How does a binder hold a surface made largely of greasy side chains and exposed backbone, with only a few polar groups to steer by? That is the problem posed by this site on an ester cyclase from Actinomycetes. Our binder is a nanobody, and both chains are numbered sequentially.

Target: MTDLRELQRAVQQAWSGQRWDAWRATCADGYTFDPGIGVPLDLEQTMLWNIATFTAFPDFSEVVRHVYIDGNTVITEVLGQGGSAGEFRLFGSTLIPATGRRFELSYVKVLVFDERGLVIEDRQYQDWGSVRAQLGAV

Starting nanobody: EVQLVESGGGLVQAGGSLRLSCVASGITFGLQVVAWYRQPPGNERDWVATIFGDITKVADSVKGRFTVSRDNAKNTLYLQMNSLEPEDTATYYCWDFLLNIWGQGTLVTVSS

Predicted complex (target, then binder):
């Protein structure tokens, strides 16, 4: 699809801007997100993940470094950074405590779009060990 | 160093029960996103169950029979396996998502 770069940009901009109604509108029915655990989260669980991220790292920002397209799949290499200002807390547990430190992480996002141009599958691959080490949360 | 060690495996008759344990050592603040996987003989490693905070998920093949839980005071993840079937025979592994580390496995054999 000739518009996949624009679609990816819209998804990333809505997410980065914390414009959750706009972000939800980019997701297909049956949307799933796997943050590298091998088990997909549904849309509502992913919204909790999104909120937890910006609660823990309110200044989190990311820069897309490279974009690759294969069929209906867009792969991005992303540089993210943020400062720990709160707990990364999800599903009743603290996953990363508040430390006041900053981190920087290069990671990969994979978005699969359906024929309507909505995200049906979202996968992320990152080194959480590096994040925890930079934050002093090992 | 951080280590995960599984235990509780063994030989059990079909219809029986076992409780597996996965004990973590060398971690600072407990197990938060952890999973059980199993590898049947001659097959690939399959997902069984995950604890993600207070959310639990189990594979359809074990739904209603297996329960996952944890005790953060003991840094221990549990898998309660009830109504065991011969197809549950496998080496069971625990995995920590945030650390990306695996245990060495514990063997469960279910006889018919």
């Amino acid at each position: 699809m000739t518009d996949l770069r624009e679609l990816q940009r819209a998804v990333q901009q809505a997410w980065s801007g914390q414009r959750w109604d706009a972000w939800r509108a980019t997701c297909a029915d049956g949307y799933t997100f796997d943050p590298g655990i091998g088990v997909p989260l549904d849309l509502e669980q992913t919204m909790l993940w999104n909120i937890a991220t910006f609660t823990a790292f309110p200044d989190f920002s990311e820069v897309v470094r490279h974009v690759y397209i294969d069929g209906n799949t867009v792969i991005t290499e992303v540089l993210g950074q943020g400062g720990s200002a709160g707990e990364f807390r999800l599903f009743g547990s603290t996953l990363i405590p508040a430390t006041g430190r900053r981190f920087e992480l290069s990671y990969v996002k994979v978005l699969v779009f359906d024929e309507r141009g909505l995200v049906i599958e979202d996968r992320q691959y990152q080194d959480w060990g590096s994040v925890r080490a930079q934050l002093g949360a090992v | 160093e951080v280590q995960l060690v599984e235990s509780g495996g063994g030989l059990v008759q079909a219809g029986g029960s076992l409780r597996l344990s996965c004990v973590a050592s060398g971690i600072t603040f407990g197990l938060q996103v952890v999973a059980w996987y199993r590898q049947p003989p001659g097959n690939e490693r399959d997902w069984v169950a995950t604890i993600f905070g207070d959310i639990t998920k189990v594979a359809d093949s074990v739904k209603g029979r297996f329960t996952v839980s944890r005790d953060n005071a003991k840094n221990t993840l549990y898998l309660q396996m009830n109504s065991l079937e011969p197809e549950d025979t496998a080496t069971y592994y625990c995995w920590d998502f945030l650390l990306n580390i695996w245990g060495q496995g514990t063997l469960v054999t279910v006889s018919s």

The site combines loop residues (I37, V39, F91), strand residues (S93 to I96) and helical residues (Q45, W128, R132). All structures and outcomes here are computed rather than measured, so every verdict on binding is a prediction. Each design mutates the best one so far, called the parent.

## Design 1: L99R

Problem: Could L99R boost the nanobody's predicted affinity?

Solution: No, it likely reduces binding. L99, in CDR3, only grazes the target's R132, and the mutant has no reliable pose. Repulsion between two arginines is a plausible cause.

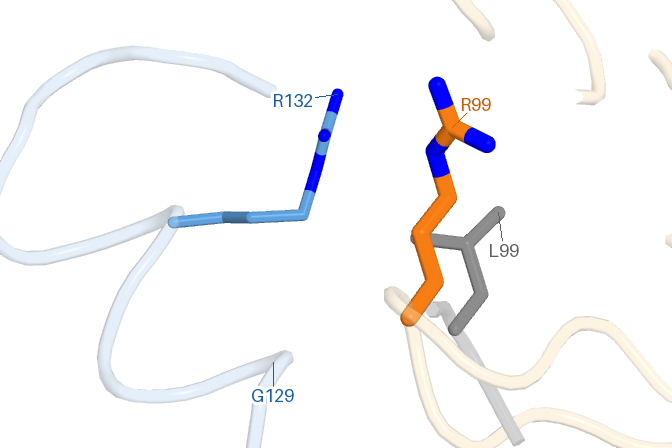
L99R near G129 and R132, with the old side chain gray, the new one orange and target residues blue. Dashes in these pictures mark polar contacts in a single prediction; the description keeps to bonds found in a majority of the models.

## Design 2: G53R and I55V

Problem: Would G53R with I55V tighten or loosen the modelled grip?

Solution: Loosen it, badly. In the parent's CDR2, G53 skims the target's F91 and S93, while I55 rests on F91. The mutant cannot be placed with confidence. Arginine may crowd the site, or valine may fall short.

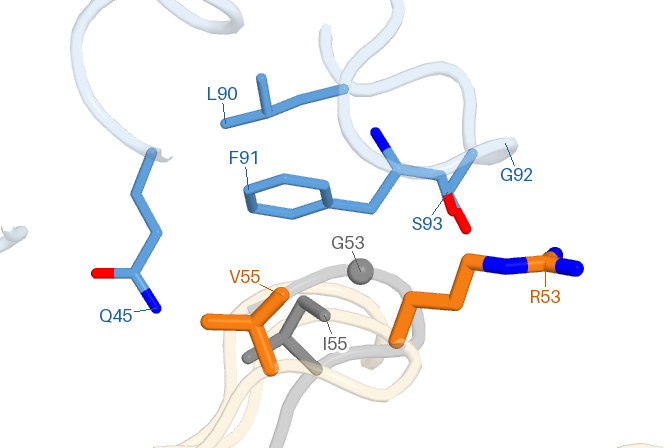
G53R and I55V near target L90, F91 and S93.

## Design 3: F29I, V33R and G53K

Problem: Should the combination of F29I, V33R and G53K be avoided?

Solution: Yes, predicted binding drops sharply, leaving no dependable pose. In the parent's CDR1, F29 lies against the target's P97 and V33 against I37. Two new positive charges probably suit this oily surface poorly, though no single mutation can be blamed.

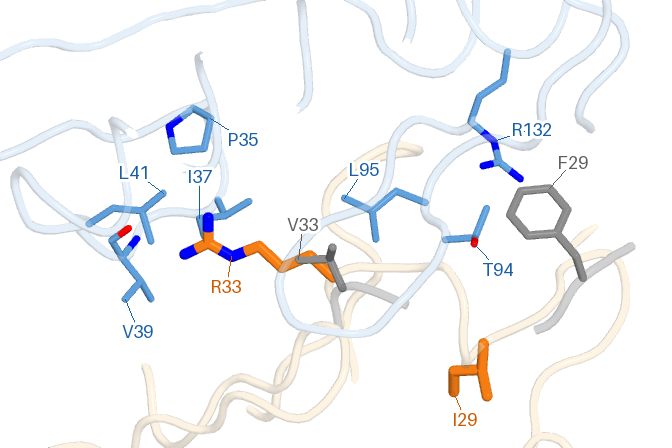
V33R and F29I laid onto the parent's pose, near target I37, V39 and L95.

## Design 4: Q32P

Problem: True or false: Q32P changes predicted binding very little.

Solution: False; it improves. Q32, in CDR1, hydrogen-bonds to the target's S93 and leans on L95. Proline gives up that bond but touches both T94 and L95, and its compact ring may fit the strand better. This becomes the parent.

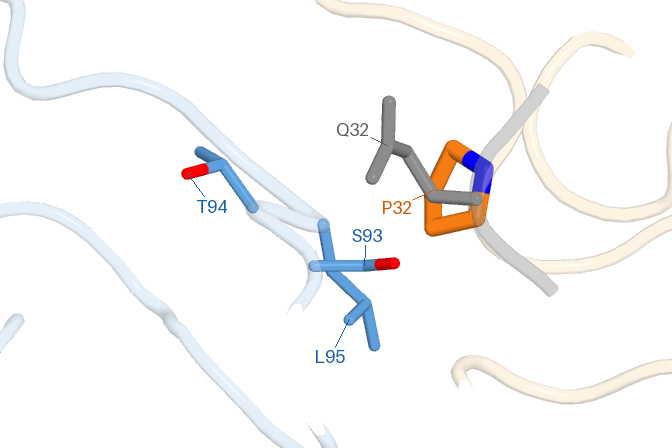
Q32P beside target S93, T94 and L95.

## Design 5: P32N, F52I and I55L

Problem: Say what P32N, F52I and I55L together do to the modelled interaction.

Solution: They tighten it. N32 keeps the contact with target L95 and hydrogen-bonds to the T94 backbone. In CDR2, F52 touches target I37, L41, W49, F91 and L95, whereas I52 keeps only I37 and F91. L55 holds F91 but leaves Q45.

Elsewhere, the binder's K57 gains a hydrogen bond to Q45, and its W47 and W95 reach V39 and I37, while V33 loses I37 and D54 stops leaning on F91. The nanobody may be settling differently. All three mutations carry forward, with the credit shared.

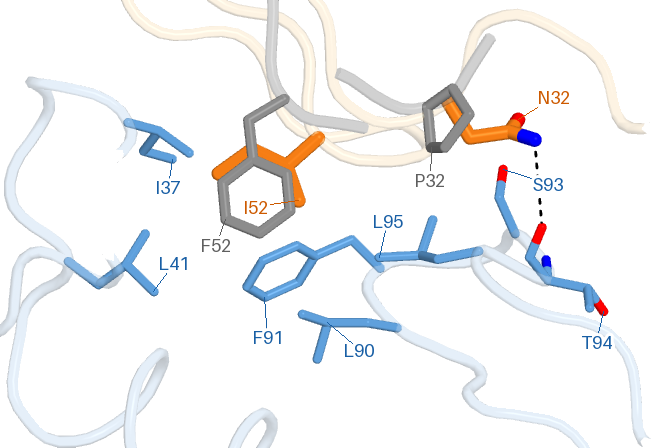
F52I and P32N near target I37, F91, T94 and L95.

## Design 6: G53F and L99F

Problem: True or false: G53F with L99F would raise predicted affinity.

Solution: False; it plunges, and no trustworthy pose emerges. The parent's G53 brushes target L90, F91, S93 and L95, and L99 now rests on R132 and V138. Either ring might be too bulky, but this is the third steep fall to include a side chain at 53.

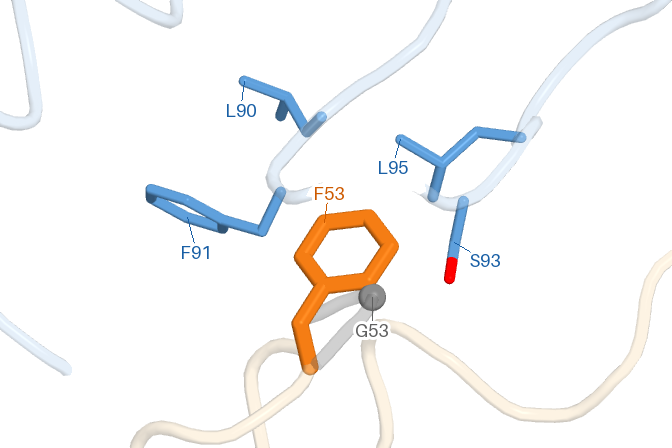
G53F among target L90, F91, S93 and L95.

## Design 7: N32P

Problem: Could N32P strengthen predicted binding?

Solution: No, it likely stays level. Proline keeps target L95 but forfeits the bond to T94. The binder's D54 and L55 pick up contacts with F91 and Q45, perhaps compensating, while F29 loses A137. Both residues seem acceptable here, and N32 stays.

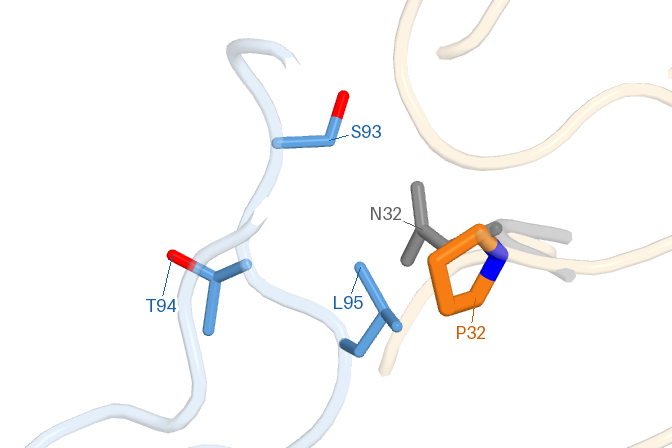
N32P beside target S93, T94 and L95.

## Design 8: V33Y and K57Y

Problem: Would V33Y with K57Y tighten or loosen the predicted hold?

Solution: Loosen it greatly, and the pose becomes uncertain. The parent's V33 touches target L95, while K57 lies along V39 and hydrogen-bonds to Q45 and the P40 backbone. A stiff tyrosine probably cannot copy lysine's flexible reach, though crowding at 33 could also be responsible.

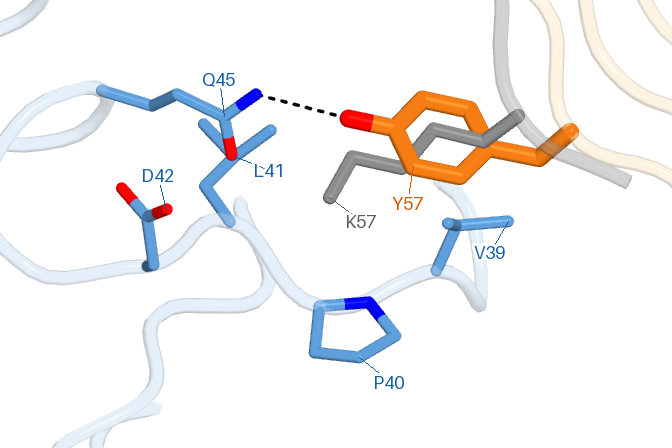
K57Y near target V39, P40 and Q45.

## Design 9: L55I

Problem: Should L55I be avoided?

Solution: Yes, computed binding drops. Both isomers touch the target's F91, so that contact does not explain it. The binder's D54 gains a contact with F91, but T50 loses V39. Isoleucine branches closer to the backbone and may nudge CDR2 out of position.

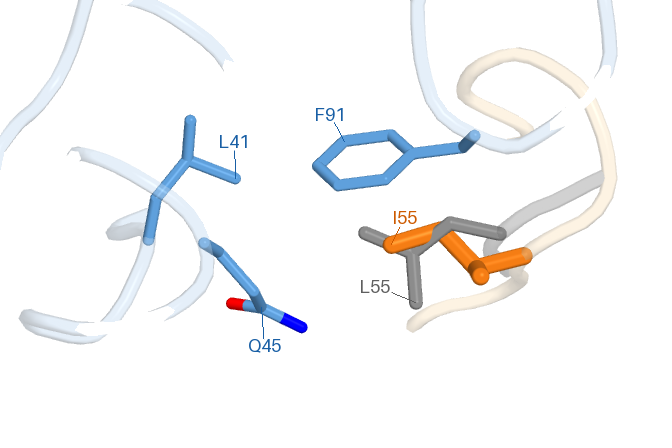
L55I near target L41, Q45 and F91.

## Design 10: L99E

Problem: True or false: L99E barely changes predicted binding.

Solution: True. Glutamate trades leucine's packing on target R132 and V138 for a salt bridge to R132. The binder's L98 backbone also bonds to R132, while F97 loses P35. The charge pairing may only repay the lost packing, and L99 stays.

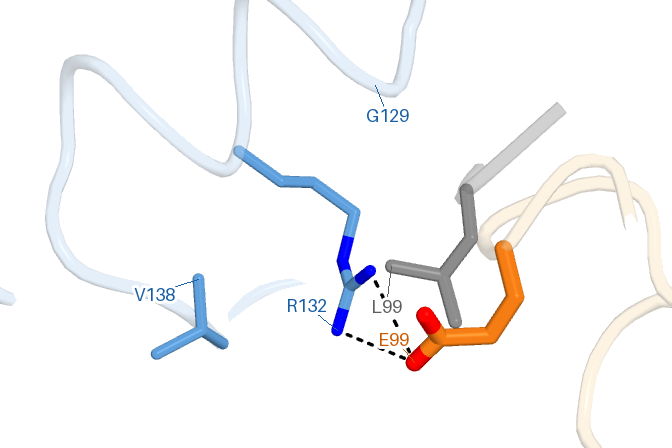
L99E near target G129, R132 and V138.

## Design 11: V33L

Problem: Say what V33L does to the predicted interaction.

Solution: It tightens it. Valine touches target L95, whereas the longer leucine reaches I37 and W128, plausibly filling the hydrophobic space between them. The binder's I52 shifts from I37 to L90 and L95, and D54 regains F91, though W95 loses I37 and K57 its bond to Q45. This is the new parent.

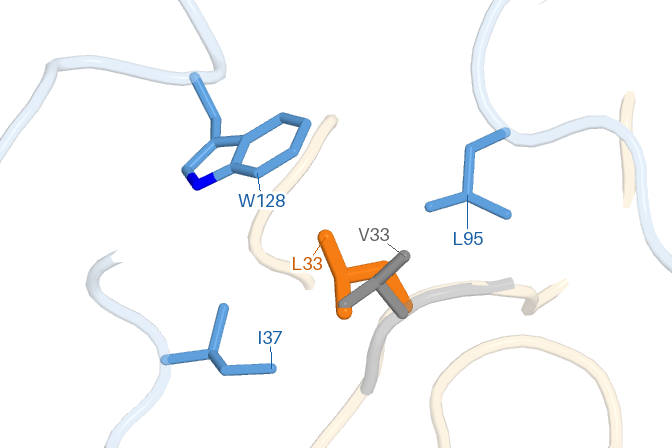
V33L among target I37, L95 and W128.

## Design 12: V34A and F97V

Problem: True or false: V34A with F97V would boost computed affinity.

Solution: True, it goes up. Binder position 34 makes no lasting target contact either way, and V97 touches I37 just as F97 does. The binder's L98 gains a backbone-to-backbone hydrogen bond with G129 and K57 recovers Q45, while I52 leaves L90 and L95. Smaller side chains may let CDR3 settle closer, but their effects cannot be separated. Both carry forward.

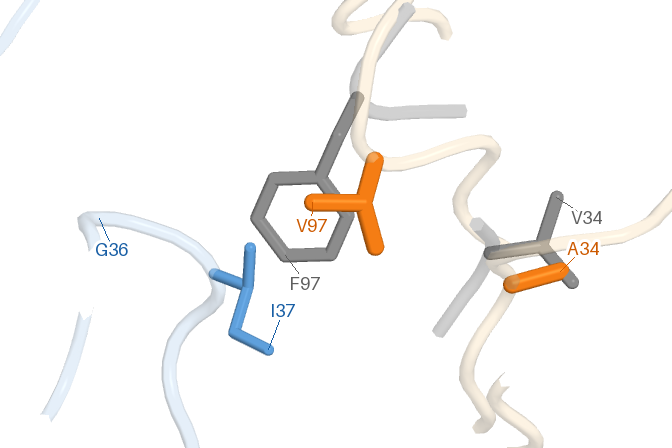
F97V and V34A, with target G36 and I37.

## Design 13: T50Q

Problem: Could T50Q improve predicted affinity?

Solution: No, it likely cuts binding severely. Glutamine keeps threonine's contact with target V39 and adds a hydrogen bond to the I37 backbone, and the binder's I52 also gains I37. These contacts do not explain the fall. Burying a longer polar side chain may cost more than the bond returns.

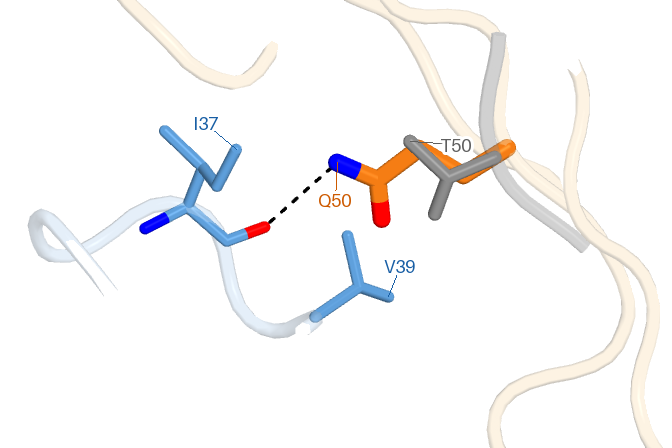
T50Q beside target I37 and V39.

## Design 14: F29L

Problem: Would F29L tighten or loosen the modelled grip?

Solution: Neither, likely. Leucine keeps the target's P97 and swaps V138 for I96. One nonpolar contact replaces another, suggesting that an aromatic ring is optional. The parent keeps F29.

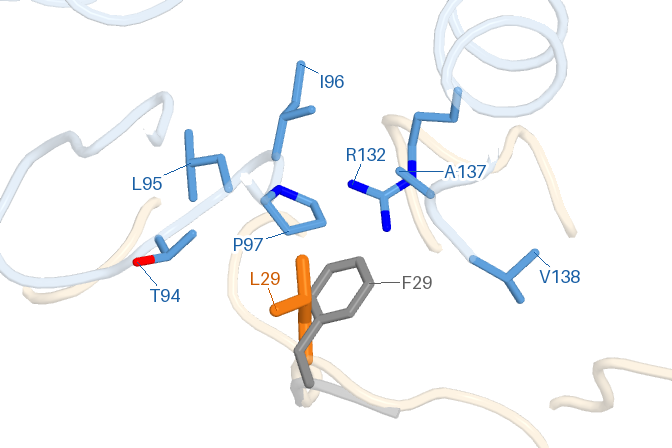
F29L near target I96, P97 and V138.

## Design 15: D54E

Problem: Should D54E be avoided?

Solution: Not necessarily; it is predicted to be neutral. Both residues hydrogen-bond to the target's F91 backbone through their own backbone, which may explain the tolerance. Glutamate adds packing on F91 without clear benefit, so D54 stays.

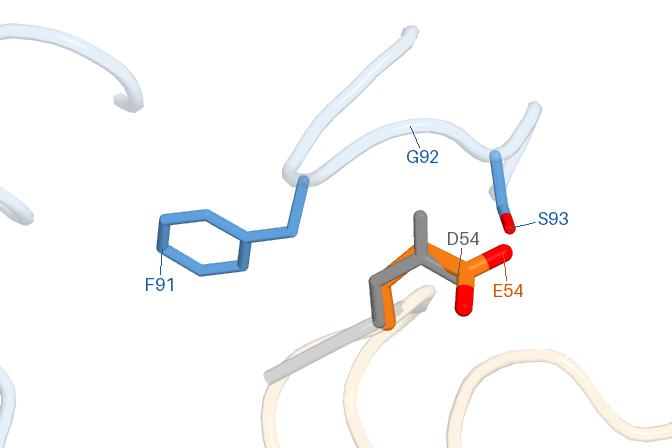
D54E beside target F91, G92 and S93.

## What this target wants

The best overall is design 12, predicted to bind far better than the start, with a confidently modelled interface. It carries Q32N, V33L, V34A, F52I, I55L and F97V.

Final nanobody: EVQLVESGGGLVQAGGSLRLSCVASGITFGLNLAAWYRQPPGNERDWVATIIGDLTKVADSVKGRFTVSRDNAKNTLYLQMNSLEPEDTATYYCWDVLLNIWGQGTLVTVSS

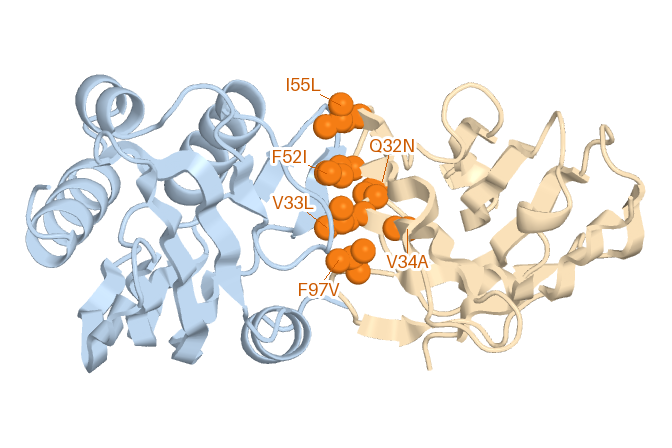
The final complex, with the target pale blue, the binder pale orange and the side chains that differ from the start as orange spheres.

The predictions favor medium-sized aliphatic side chains on the target's hydrophobic patches. Leucine beats valine at binder position 33, by I37 and L95, and beats isoleucine at 55, on F91. I52 and V97 cover F91 and I37, although each arrives with other mutations. L98 packs against L95 and W128, and W47 and T50 cover V39.

Hydrogen bonds surround that core: binder N32 to target T94, K57 to P40 and Q45, R70 to S93, T28 to V138, and backbone pairings of D54 with F91 and L98 with G129. There is modelled latitude for proline at 32, leucine at 29, and glutamate at 54 or 99.

The predictions disfavor arginine at 99, facing R132, and glutamine at 50. They also argue for keeping G53 and K57 and avoiding arginine or tyrosine at 33, though that evidence comes only from combined mutations. On this surface, fit appears to matter more than an extra hydrogen bond or salt bridge.